Scientist: What surface does the binder cover on this response regulator receiver domain-containing protein from Citreimonas salinaria?

The target is MRNVGTTSVLILDDEVIVALDLAQTVEDAGFSVSGPFHAAAPALQAIEQAPPRAAILDVNLGGQKTSRDVAALLSDMDVPFIFLTGYDVSGSDVLEAFPAVERVSKPVDMVGLIGWVQKTVVR

The starting minibinder is NEEAEEEAEEEIRRLRRQLNRFIARIRREMRRNGGRSRRLRRQYLRRIRRAEAWFVMLAIAVRARARRR

Colleague: Its two helices cover a helical face mixing hydrophobic and acidic side chains, plus neighboring loops. Nothing here has been made or assayed, so structures and binding effects alike are predictions.

Scientist: What does the first step, Q18G/R25E/R47M in the binder, do?

Colleague: It is predicted to destabilize the complex severely. Binder Q18 originally hydrogen-bonds to the backbone of target V16, and R47 forms a salt bridge with target D21. Glycine and methionine cannot reproduce those side-chain bonds, but the variant has no reliable placement, and no single substitution can be blamed.

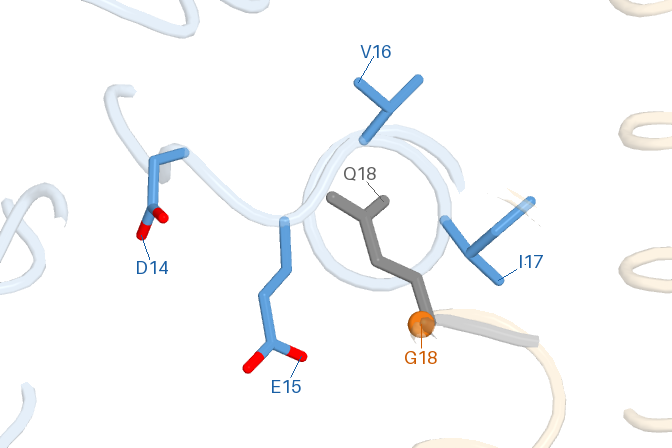
Q18G, overlaid on the earlier pose near target E15, V16 and I17, with the old side chain gray, the new orange and target residues blue. In every panel, a dashed line is a polar contact in that particular model; the text goes by what most predictions agree on, which may be fewer bonds.

Scientist: And E2P/R25E/E29A, all in helix 1?

Colleague: These are predicted to stabilize the complex, and become the parent sequence. R25 sat near the target's likewise positive K106, whereas E25 rests against target Y87 and P107. A29 gives up glutamate's contact with P107, and position 2 stays off the interface. The credit belongs to the set.

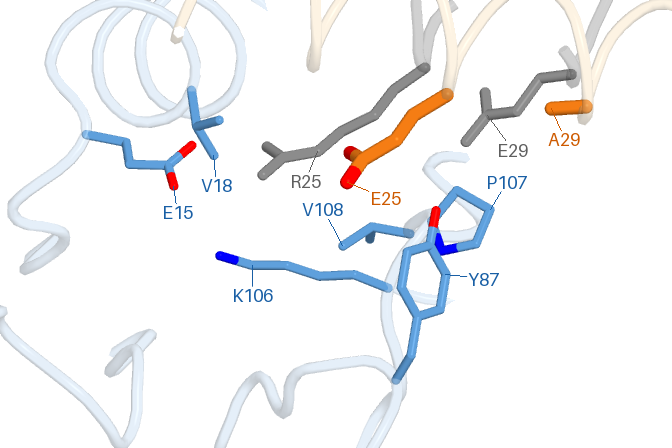
R25E and E29A near target Y87, K106 and P107.

Scientist: What about L58E in helix 2?

Colleague: It is predicted to destabilize the complex, so it is dropped. Leucine grazes target V16, I17 and L20, while glutamate makes no lasting contact. A charge probably suits that hydrophobic patch poorly.

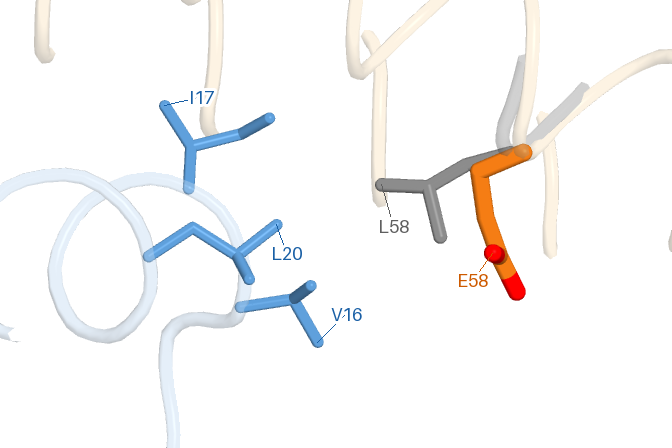
L58E beside target V16, I17 and L20.

Scientist: How does F22Y in helix 1 fare?

Colleague: The complex is predicted to be destabilized, and F22 stays. Phenylalanine lies against target I17 and D21. Tyrosine trades I17 for V18 and hydrogen-bonds to D21, and binder L19, R47 and R50 gain contacts. Perhaps the shifted ring and the cost of stripping water from its hydroxyl outweigh those gains.

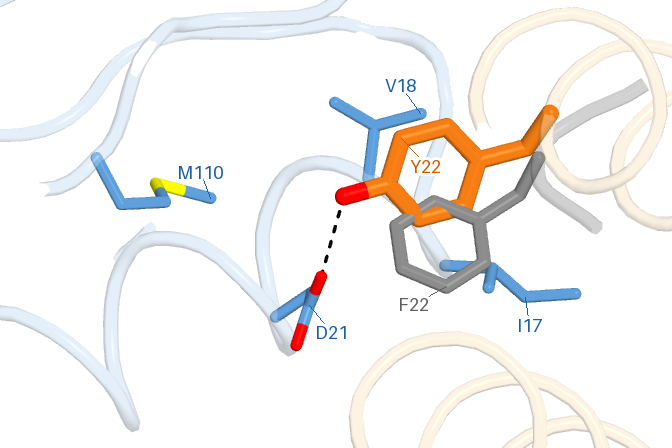
F22Y with target I17, V18 and D21.

Scientist: Suppose we take R21N/F22N/W54Y, spanning both helices?

Colleague: A large destabilization is predicted, so the parent sequence stands. N21 loses the salt bridge to target E15. N22 touches I17 and V18 but leaves D21, and Y54 keeps L20 while losing tryptophan's reach to D21 and Q24. Binder L15 also leaves target V16. These losses plausibly add up.

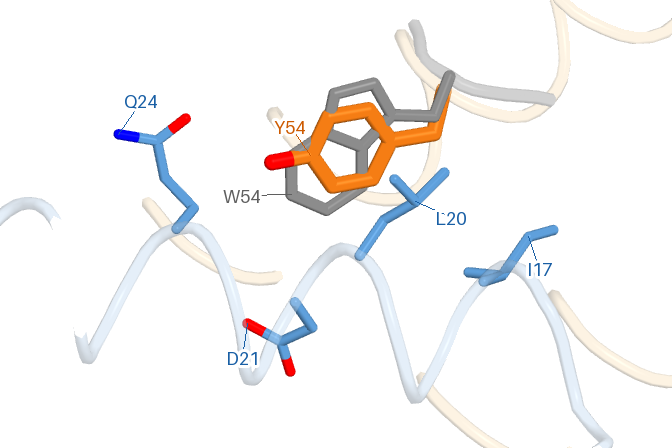
W54Y near target L20, D21 and Q24.

Scientist: What happens with E25D?

Colleague: Predicted stability is essentially unchanged, and E25 is kept. The shorter acid still meets target P107 but no longer Y87, suggesting that the Y87 contact is dispensable.

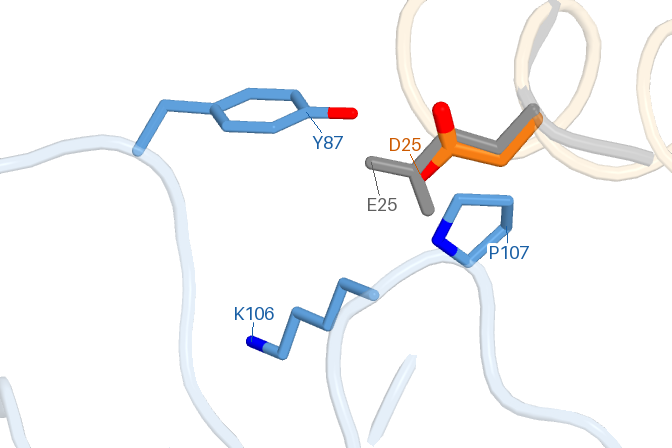
E25D near target Y87 and P107.

Scientist: And F55L in helix 2?

Colleague: It is predicted to be neutral and is not adopted. Phenylalanine only brushes target I17. Leucine loses that touch while binder L19 settles against I17, which may compensate.

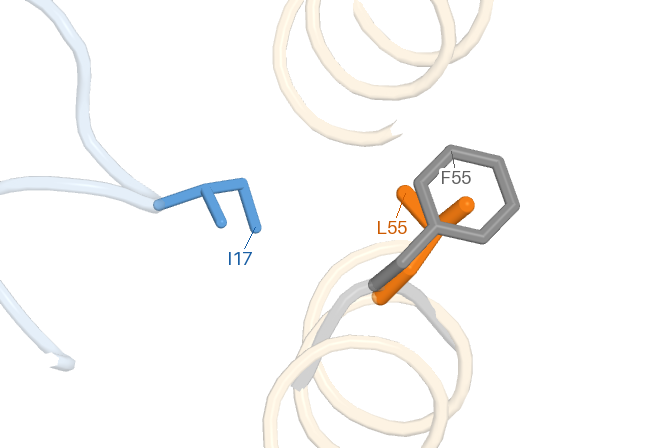
F55L beside target I17.

Scientist: What comes of L19R/F22Y/R47K?

Colleague: The combination is predicted to destabilize the complex and is set aside. R19 skims target I17 as leucine did, K47 preserves the D21 salt bridge and M110 contact, and Y22 again swaps I17 for V18. Binder R50 gains polar bonds, but L15 loses target V16, and W54 loses D21 and Q24. F22Y is unfavorable alone, so the other substitutions need not be at fault.

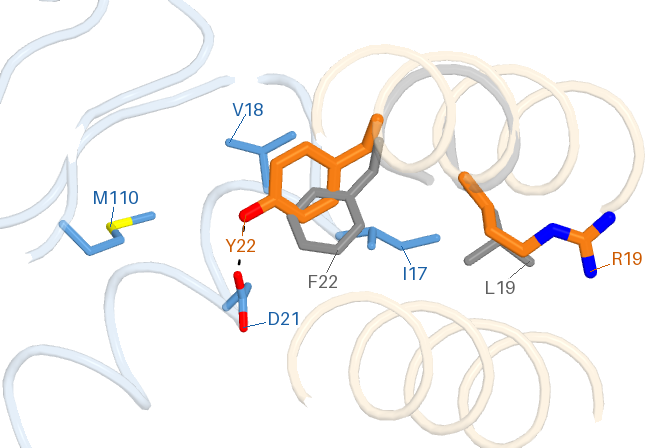
F22Y and L19R near target I17, V18 and D21.

Scientist: What does I26H in helix 1 do?

Colleague: It is predicted to stabilize the complex, and joins the parent sequence. Isoleucine has no consistent partner, whereas histidine lies against target P107. Binder A29 also reaches P107 as E25 leaves it, and binder L40 and Q43 engage target D109, the latter by a hydrogen bond. Flat rings stack well on proline, so histidine may help seat both helices on this loop.

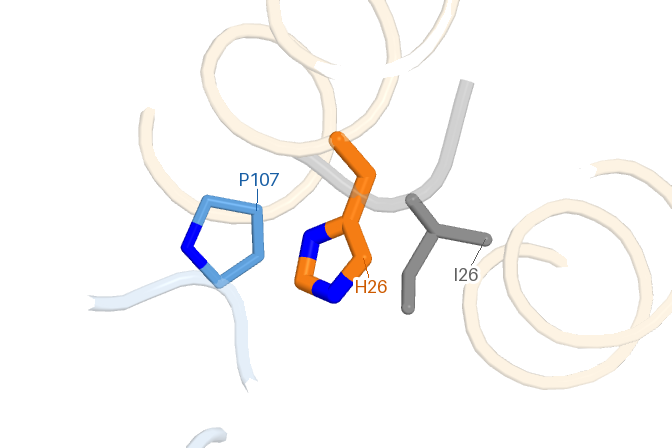
I26H beside target P107.

Scientist: How about Q18E/R49E/W54F?

Colleague: No real shift in stability is predicted, and none is carried forward. E18 keeps the hydrogen bonds to the backbone of target V16 and I17, and position 49 remains unengaged. F54 covers target L20, D21 and Q24 as tryptophan does, so a smaller aromatic appears workable in this combination.

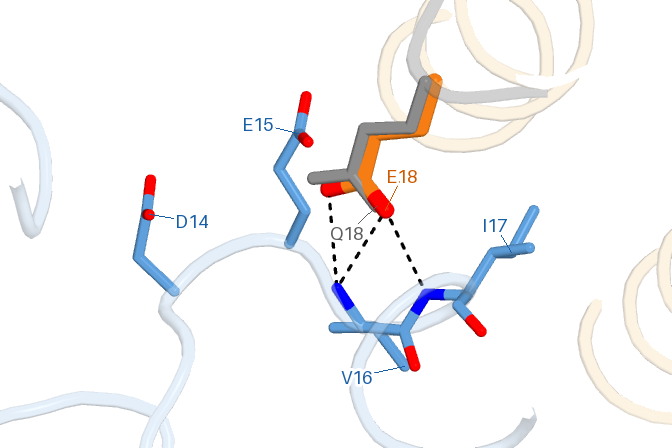
Q18E near target E15, V16 and I17.

Scientist: And Q18E alone?

Colleague: It too is predicted to leave stability as it is, so Q18 remains. Both side chains touch target E15 and I17 and make the same backbone bonds. An oxygen that accepts hydrogen bonds from the backbone probably matters more than charge.

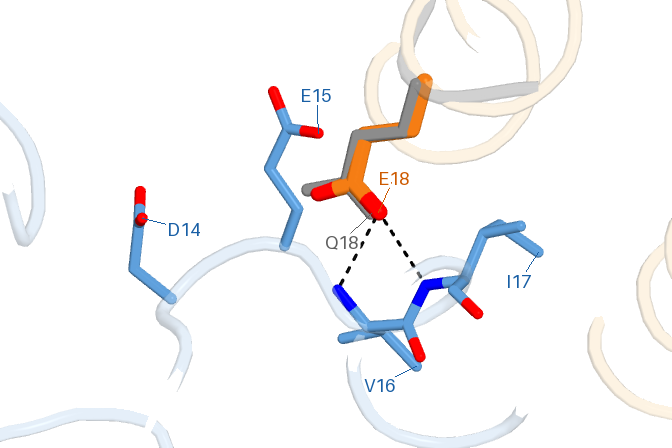
Q18E with target D14, E15, V16 and I17.

Scientist: What does R28A in helix 1 change?

Colleague: Nothing appreciable in predicted stability, and R28 is retained. Neither side chain holds a contact with the target.

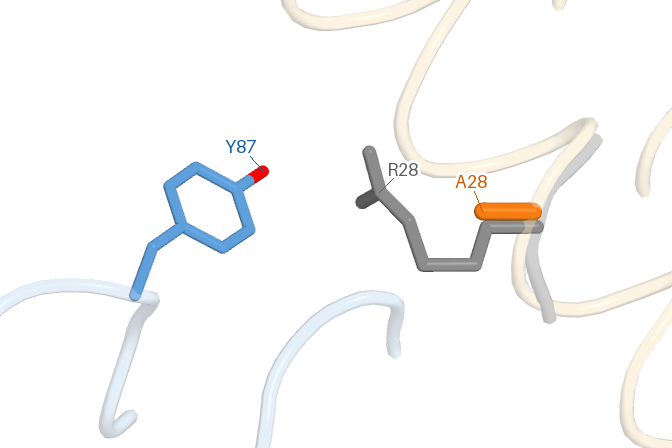
R28A with target Y87.

Scientist: And R47E in helix 2?

Colleague: That substitution is predicted to destabilize the complex and is discarded. Arginine pairs with target D21 and hydrogen-bonds to the V108 backbone. Glutamate still touches M110 but loses both bonds and sets its negative charge beside D21, a likely source of repulsion. Binder Q43 also trades its bond to target D109 for one to V108.

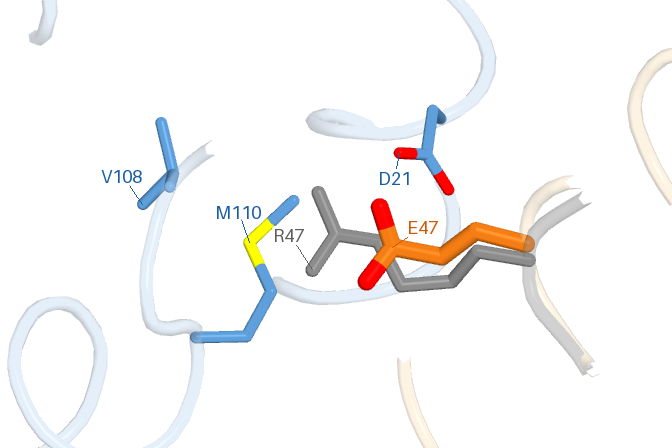
R47E near target D21, V108 and M110.

Scientist: What about E25Y?

Colleague: The prediction is a destabilized complex, so E25 stays. Tyrosine keeps the contact with target Y87 and adds a hydrogen bond to D88. The contacts do not explain this result.

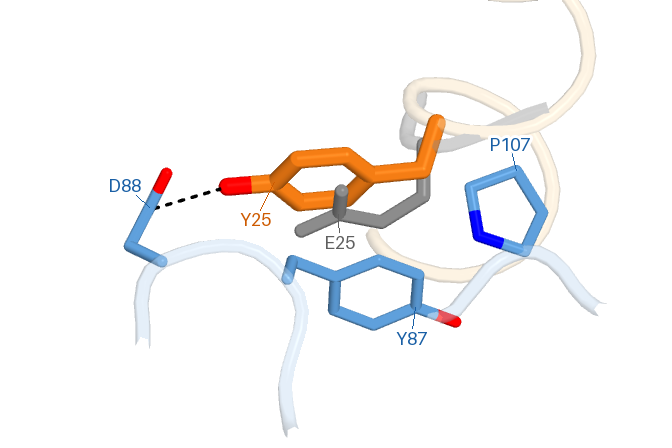
E25Y near target Y87, D88 and P107.

Scientist: How does E11L/Q18E/A61L fare?

Colleague: Stability is predicted to hold level, and the parent sequence is unchanged. The leucines, one in each helix, find no target partner, just like the residues they replace. E18 preserves its backbone bonds and also leans against target V16.

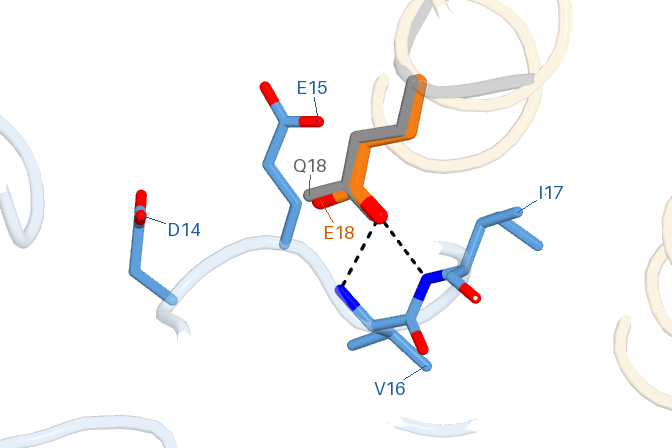
Q18E beside target E15, V16 and I17.

Scientist: And E25K?

Colleague: It is predicted to make little difference and is not kept. Lysine leaves target Y87 and only grazes P107. Since a positive side chain does about as well, position 25 does not seem to need an acid in this parent sequence.

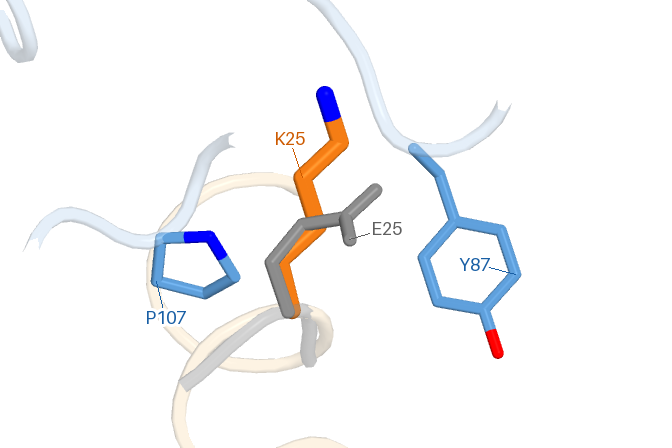
E25K near target Y87 and P107.

Scientist: Which design is best overall?

Colleague: The one carrying E2P/R25E/I26H/E29A, whose complex is confidently modelled and predicted to be far more stable than the starting one.

Its sequence is NPEAEEEAEEEIRRLRRQLNRFIAEHRRAMRRNGGRSRRLRRQYLRRIRRAEAWFVMLAIAVRARARRR

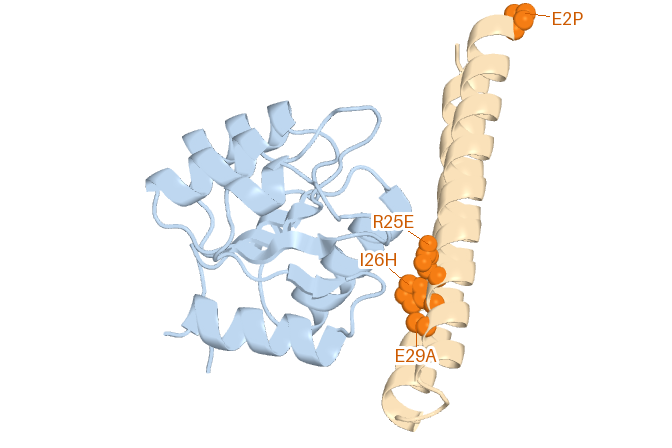
The whole final complex, with the target pale blue, the binder pale orange and side chains that differ from the start as orange spheres.

Scientist: So what does this target want from a binder?

Colleague: The predictions favor nonpolar cover for target V16, I17 and L20, supplied by binder L15, F22 and an aromatic such as W54, with glutamine or glutamate at 18 bonding to the backbone. They favor positive side chains facing the target's acids, above all R47 at D21. R21 pairs with E15 and R50 with D21 and D28, though neither is varied alone. Along the target loop from P107 to D109, they favor histidine at binder 26, accompanied by A29, L40, Q43 and Y44. They argue against glutamate at 47 or 58 and tyrosine at 22 or 25, even where tyrosine adds a hydrogen bond.